Target, the carboxysome shell protein CsoS1 from Prochlorococcus marinus: MASETMGIALGMIETRGLVPAIEAADAMTKAAEVRLIGREFVGGGYVTVLVRGETGAVNAAVRAGADACERVGDGLVAAHIIARPHREVEPALGNGNFLGQKD

Starting design, an antibody Fv: VH: EVQLQESGPSLVKPSQTLSLTCSVTGDSVANGQWSWIRKFPGNKLEYMGYIMLFGITEYHPSLKSRISITRDTSKNQYYLQLNSVTTEDTATYYCARNPMEYWGQGTSVTVSS VL: DIVLTQSPATLSVTPGDSVSLSCRASQSADFFLHWYQQKSHESPRLLIKYARRSVSGIPSRFSGSGSGTDFTLSINSVETEDFGMYFCQQSYSDTFTFGGGTKLEIK

Predicted starting complex, target first:
Amino acid sequence: MASETMGIALGMIETRGLVPAIEAADAMTKAAEVRLIGREFVGGGYVTVLVRGETGAVNAAVRAGADACERVGDGLVAAHIIARPHREVEPALGNGNFLGQKD
Amino acid sequence: EVQLQESGPSLVKPSQTLSLTCSVTGDSVANGQWSWIRKFPGNKLEYMGYIMLFGITEYHPSLKSRISITRDTSKNQYYLQLNSVTTEDTATYYCARNPMEYWGQGTSVTVSS
Amino acid sequence: DIVLTQSPATLSVTPGDSVSLSCRASQSADFFLHWYQQKSHESPRLLIKYARRSVSGIPSRFSGSGSGTDFTLSINSVETEDFGMYFCQQSYSDTFTFGGGTKLEIK
């Protein structure tokens, strides 16, 4: 049974601007079986794109997203992966439940 | 331009708690990844940990039992607390924004009686 | 933890020489590897991010290459201002780590 279970890894890409964030989000979701869980606007025009999935999928997604947003100006600010977020963090990420809690 | 500045005591006695403040301008500490790093005598760097979106923190395993990184978004500051210090915690402490393009000037902390 | 081993520990060169500094990771850091310069009594300065990507304000004589476990910082035609410590740092694992550093000094 393939990948119908939502993974527990968290992937993040912070971009300089909204357009690079859209490019990153598009590339991440096309590259691997990850779920886009949010987009956070930060001060100074920075945007953070968040995905969840199994560790391998999140790694592939983050690599693809970083490559994609880098090509949009100097769009890549940071990329990061948390393989197993601490359970105390899960409520802030949408109640820690990966099976459709988002939306 | 993002600017960071460390502040806190330069001398702490063994077994006490080291508390440092990083004051940030030009960006919000509510977002991004905000780090503490230290440089020991002998030019060795140690990444101590960070705080990021949603209050997510990660700490160096050797420090996990006695470190805390927190923030106050209303003051645009984030903090390092290191409990039960020893002379081996003597170092220059830096705050930085990841990827560490922006660094504070560093603050020298000595742990001694 | 991903252990980063930098070599050589010290590199003595004459201004105008071109040099390469090595950083090897105990396990893959993919492309999450960054290079810093630190001079005496200064904060570190980011030179290269994500293995090979340029940083605004850094002279083009600095370049980075590699992925996975083997990374190189290259300095083409070293200038007198380049002498100091060089560190690599990875951000791939949950725990970020620094290499032990390479001292670049005048011959």

The site lay across the target's β-sheet and neighbouring helices. The heavy chain covered a largely nonpolar surface including Val42, Leu50, Ile82, Val89 and Leu93. The light chain ran along the stretch from Leu76 to Ile81 and reached a helix bearing Arg63, Asp67 and Glu70, and both chains met at His80.

Residues are numbered sequentially along each chain, and those without a chain label belong to the target. Nothing was measured: the structures were predicted, and every effect on binding was a computational judgement of the modelled interface. Each mutant was made from, and compared with, the best design so far, called the reference.

Heavy-chain Leu53Tyr replaced a CDR-H2 leucine that rested against Glu40 and Thr48. Predicted affinity was essentially unchanged, and the swap was not kept. The tyrosine touched Val42 and Thr48 and hydrogen-bonded to the latter, apparently trading one set of contacts for another of similar worth.

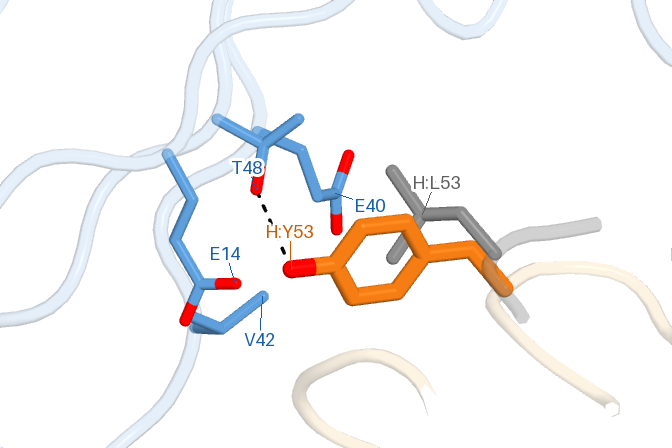
Heavy-chain Leu53Tyr with Glu40, Val42 and Thr48, showing the old side chain in gray, the new one in orange and target residues in blue. These views use one predicted model apiece and draw its polar contacts as dashes; the description keeps to bonds found in a majority of the models.

Heavy-chain Gly32Lys put a long, positive side chain on a CDR-H1 position that only grazed Glu14. The modelled interface deteriorated sharply, and the Fv could no longer be placed reliably. Despite the nearby negative charge, the loop may have lacked room for lysine or needed glycine's backbone freedom.

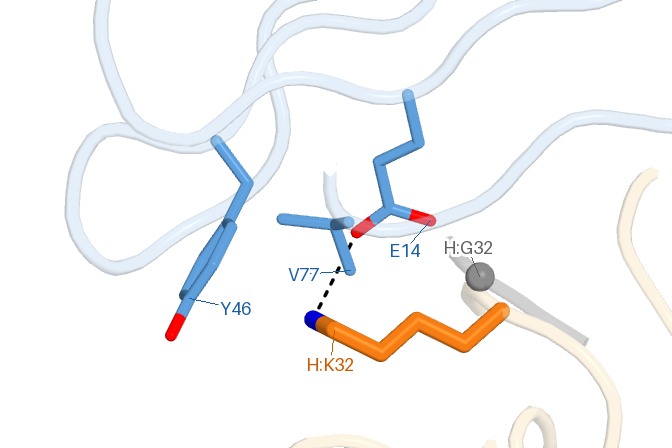
Heavy-chain Gly32Lys with Glu14, Tyr46 and Val77.

Heavy-chain Leu53Trp/light-chain Phe32Leu enlarged the residue beside Glu40 and Thr48 and removed a CDR-L1 ring lying on Ala79 and Ile81. This mutant scored far below the reference, with no dependable binding geometry. Tryptophan may have been too bulky where tyrosine fitted, or leucine may have covered the strand less well than phenylalanine.

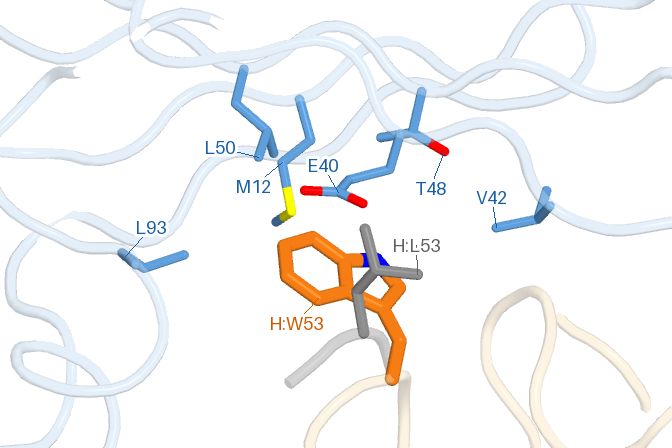
Heavy-chain Leu53Trp with Met12, Glu40, Val42 and Thr48.

Heavy-chain Gly32Arg/heavy-chain Tyr50Ser altered the glycine near Glu14 and a CDR-H2 tyrosine hydrogen-bonded to His80. Predicted affinity fell steeply, and the new contacts could not be assigned. Arginine plausibly met the same difficulty as lysine, while serine was probably too short to reach His80.

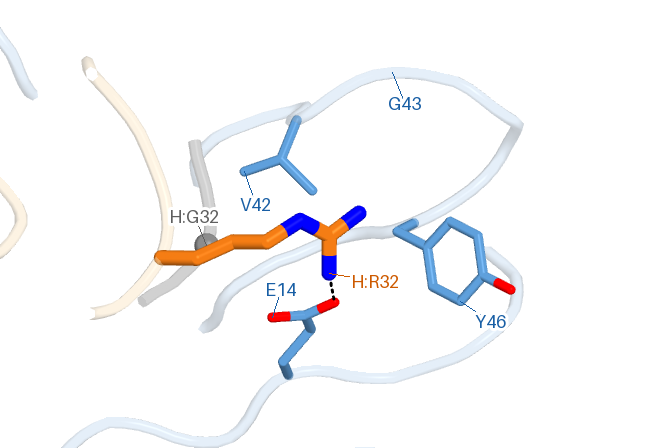
Heavy-chain Gly32Arg with Glu14, Val42, Gly43 and Tyr46.

Heavy-chain Asn31Ser/light-chain Tyr92Gly shortened a CDR-H1 residue touching Val42 and removed a CDR-L3 side chain hydrogen-bonded to Asn59. The mutant scored about level with the reference, which was retained. Serine still touched Val42, whereas glycine made no consistent contact, suggesting that the bond to Asn59 was dispensable in this pairing.

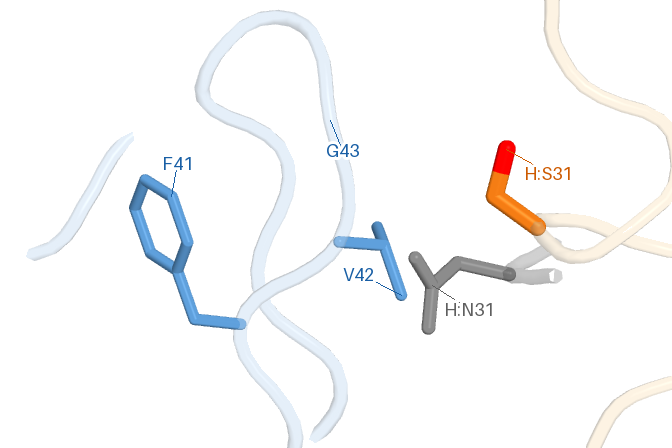
Heavy-chain Asn31Ser with Phe41, Val42 and Gly43.

Heavy-chain Asn31Leu/light-chain Asp30Tyr changed the same neighbour of Val42 along with a CDR-L1 aspartate that formed a salt bridge to Arg63. The pair was predicted to weaken binding and left the Fv's placement uncertain. Loss of the charge pair was a plausible cause, although the leucine could also have contributed.

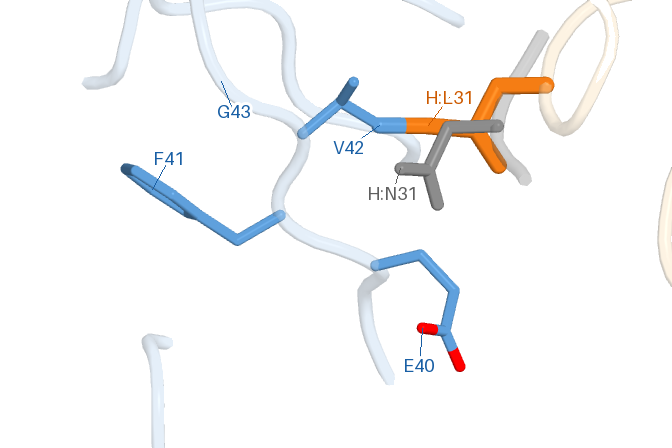
Heavy-chain Asn31Leu with Glu40, Phe41, Val42 and Gly43.

Heavy-chain Phe54Ser/light-chain Tyr50Arg exchanged two aromatic residues. The CDR-H2 phenylalanine had nestled among Leu50, Ala92 and Leu93, and the CDR-L2 tyrosine had lain on Leu76 and Ala78 while hydrogen-bonding to the Ala79 backbone. Predicted affinity decreased greatly, and no trustworthy arrangement emerged. Serine probably left a hydrophobic patch uncovered, and arginine may have brought charge onto a nonpolar surface.

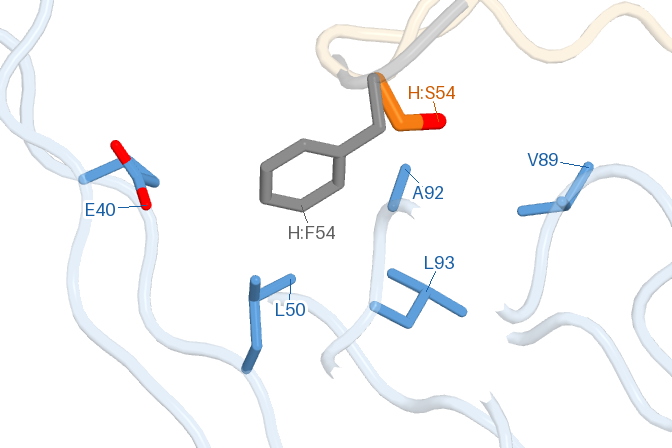
Heavy-chain Phe54Ser, laid onto the reference's pose, with Leu50, Val89, Ala92 and Leu93.

In heavy-chain Asn31Ile/heavy-chain Ile56Trp, the swaps fell on the Val42 contact and on a CDR-H2 isoleucine set against Ile82 and Val89. The modelled interface deteriorated severely, leaving its contacts in doubt. Tryptophan may have overfilled a space suited to isoleucine, though a branched, nonpolar residue at heavy-chain position 31 could have shared the blame.

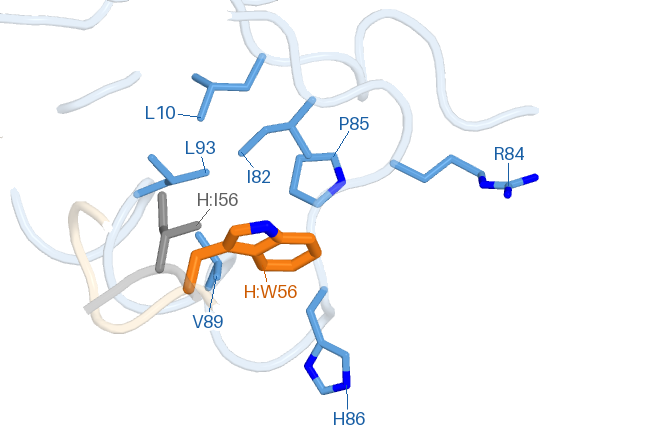
Heavy-chain Ile56Trp with Leu10, Ile82, Val89 and Leu93.

Heavy-chain Met52Tyr substituted a ring for a flexible CDR-H2 side chain in contact with Met12. Predicted affinity fell. The tyrosine leaned on Ile82 instead, while heavy-chain Phe54 lost touch with Leu50 and light-chain Lys49 lost its hydrogen bond to the Leu76 backbone. The rigid ring seemed to have disturbed the seating of both chains.

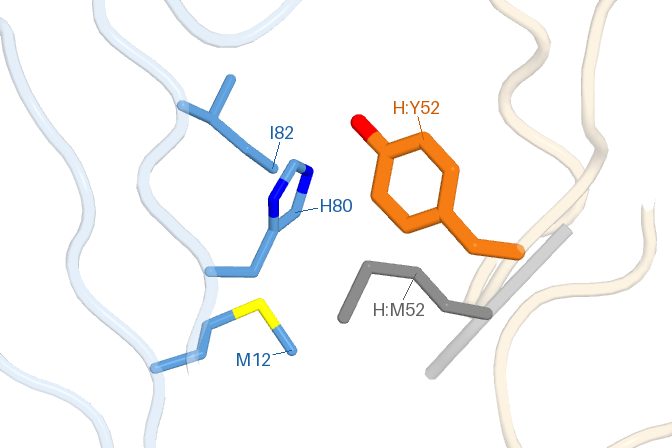
Heavy-chain Met52Tyr with Met12, His80 and Ile82.

Heavy-chain Phe54Ser/light-chain Tyr92Trp removed the ring beside Leu50, Ala92 and Leu93 and replaced the hydrogen-bond partner of Asn59. It scored far below the reference and gave no settled orientation. A second large loss involving this serine pointed to the phenylalanine's importance, although that swap was never made alone.

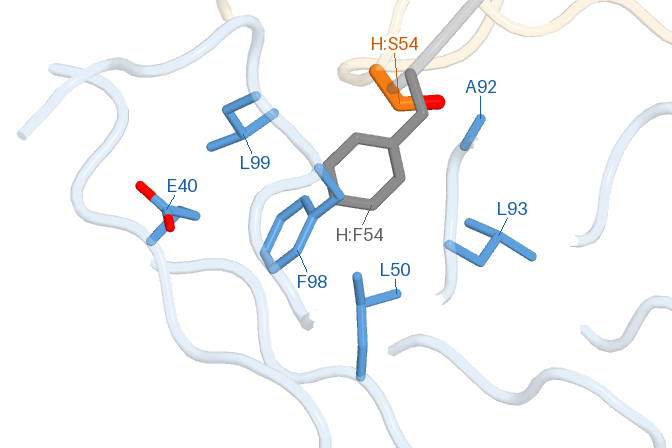
Heavy-chain Phe54Ser with Glu40, Leu50, Ala92 and Leu93.

Heavy-chain Gln33Leu/light-chain Ser56Arg changed a CDR-H1 glutamine lying against His80 and a CDR-L2 serine with no regular target partner. The modelled interface improved, and this mutant became the reference. Leucine kept the His80 contact, and heavy-chain Met52 now reached His80 and Ile82. Arginine formed a salt bridge to Asp74, though it also approached the positive Arg16. Snugger nonpolar packing, the new charge pair or both could have produced the gain.

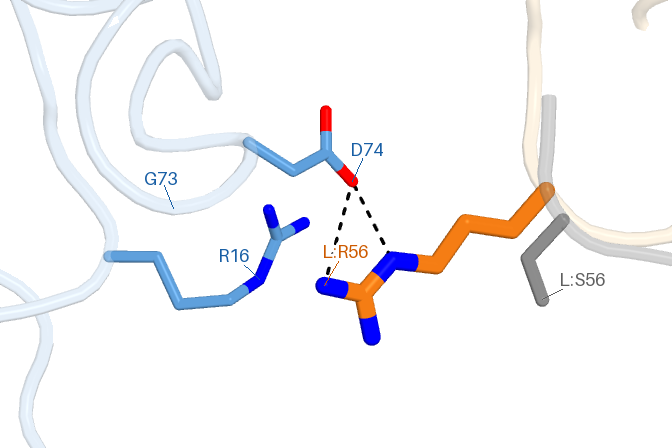
Light-chain Ser56Arg with Arg16, Gly73 and Asp74.

Light-chain Arg53Val replaced a CDR-L2 arginine that formed salt bridges to Asp67 and Glu70 and lay against Glu70 and Leu76. Predicted affinity rose, and the swap was carried forward. Valine touched only Glu70; elsewhere, light-chain Lys49 gained a hydrogen bond to the Val77 backbone and heavy-chain Met52 parted from Met12. These contacts did not clearly explain the gain, though exposed salt bridges often contribute little and a compact side chain may have let the loop settle better.

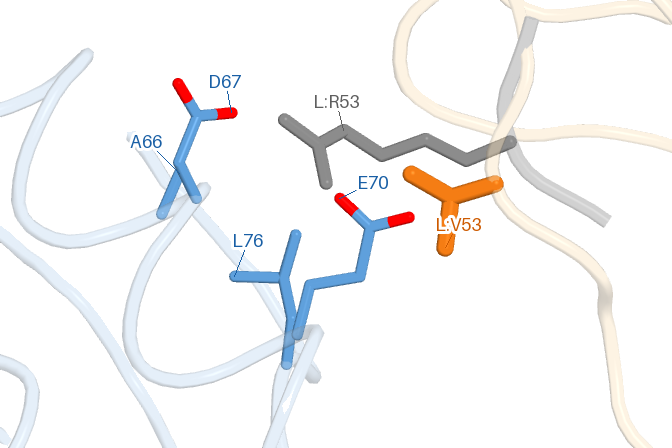
Light-chain Arg53Val with Ala66, Asp67, Glu70 and Leu76.

Light-chain Tyr50Asn/light-chain Tyr92Trp altered the tyrosine that covered Leu76, Ala78 and Ala79 and bonded to the Ala79 backbone, together with the one bonded to Asn59. The combination was predicted to weaken binding greatly, and the complex could not be modelled with confidence. Asparagine probably could not replace the ring's packing and reach, but tryptophan, present in an earlier large loss, also remained suspect.

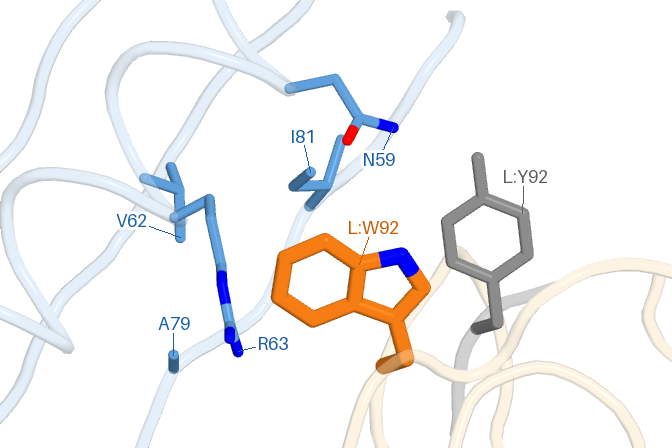
Light-chain Tyr92Trp with Asn59, Val62, Arg63 and Ile81.

Light-chain Arg52Tyr changed a CDR-L2 residue that had no lasting contact with the target. Predicted affinity decreased. The tyrosine hydrogen-bonded to Asp67 and heavy-chain Met52 regained Met12, so the contacts offered no explanation for the loss.

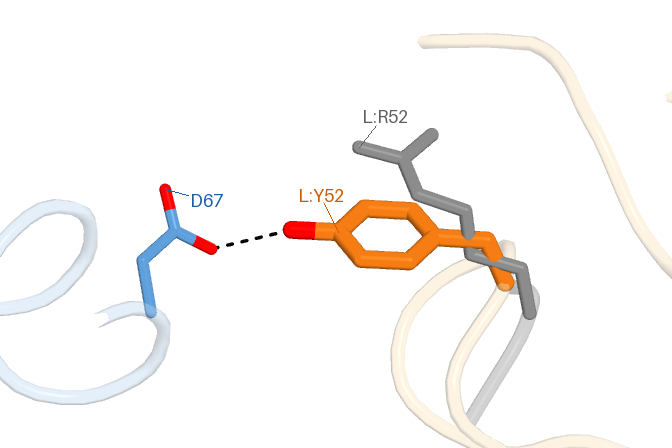
Light-chain Arg52Tyr with Asp67.

Heavy-chain Asp27Leu/light-chain Thr95Asn replaced a CDR-H1 aspartate close to the similarly charged Glu14 and a CDR-L3 threonine without a stable target contact. The mutant scored above the reference, and both swaps were kept. Leucine settled against Gly43 and Tyr46, while asparagine found no steady partner. Relief of repulsion and added packing made leucine the likelier contributor, although the swaps were not separated.

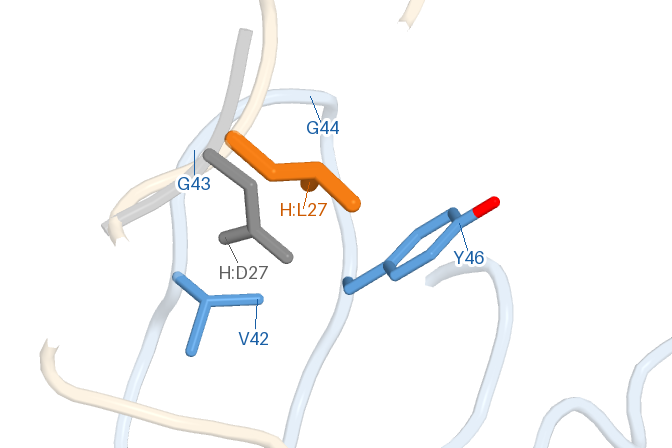
Heavy-chain Asp27Leu with Val42, Gly43, Gly44 and Tyr46.

The best design overall combined heavy-chain Asp27Leu/Gln33Leu with light-chain Arg53Val/Ser56Arg/Thr95Asn. It scored far above the starting design, and its interface was predicted with moderate confidence.

Its sequences: VH: EVQLQESGPSLVKPSQTLSLTCSVTGLSVANGLWSWIRKFPGNKLEYMGYIMLFGITEYHPSLKSRISITRDTSKNQYYLQLNSVTTEDTATYYCARNPMEYWGQGTSVTVSS VL: DIVLTQSPATLSVTPGDSVSLSCRASQSADFFLHWYQQKSHESPRLLIKYARVSVRGIPSRFSGSGSGTDFTLSINSVETEDFGMYFCQQSYSDNFTFGGGTKLEIK

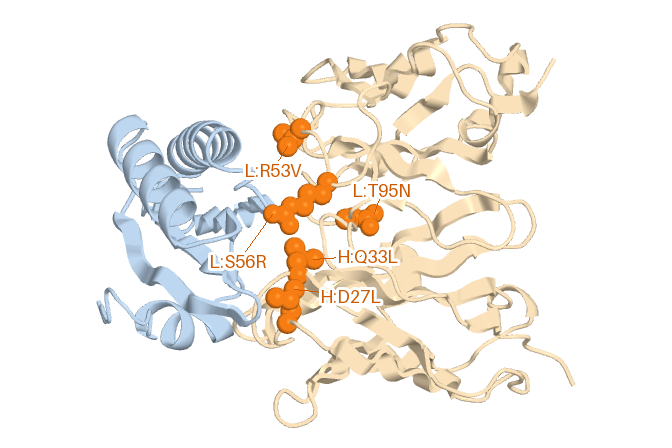
The whole final complex, with the target in pale blue, the binder in pale orange and side chains that differ from the start as orange spheres.

Against this target, the predictions favored a nonpolar and aromatic core. Heavy-chain Phe54 and Ile56 covered the patch around Leu50, Ile82, Val89 and Leu93, and light-chain Phe32 and Tyr50 covered the stretch from Leu76 to Ile81. Heavy-chain Leu33, Tyr50 and a flexible Met52 joined light-chain Phe96 around His80. Salt bridges linked heavy-chain Arg97 to Glu14, light-chain Asp30 to Arg63 and light-chain Arg56 to Asp74. Aliphatic side chains were preferred to the original charged ones at light-chain position 53 and, probably, heavy-chain position 27.

The predictions disfavored long, positive residues in place of heavy-chain Gly32, tyrosine at position 52 of either chain, and combinations that stripped the core aromatic rings, enlarged heavy-chain Ile56 or removed the acidic partner of Arg63. Because many swaps came in pairs, these preferences were firmest where a single swap had isolated them.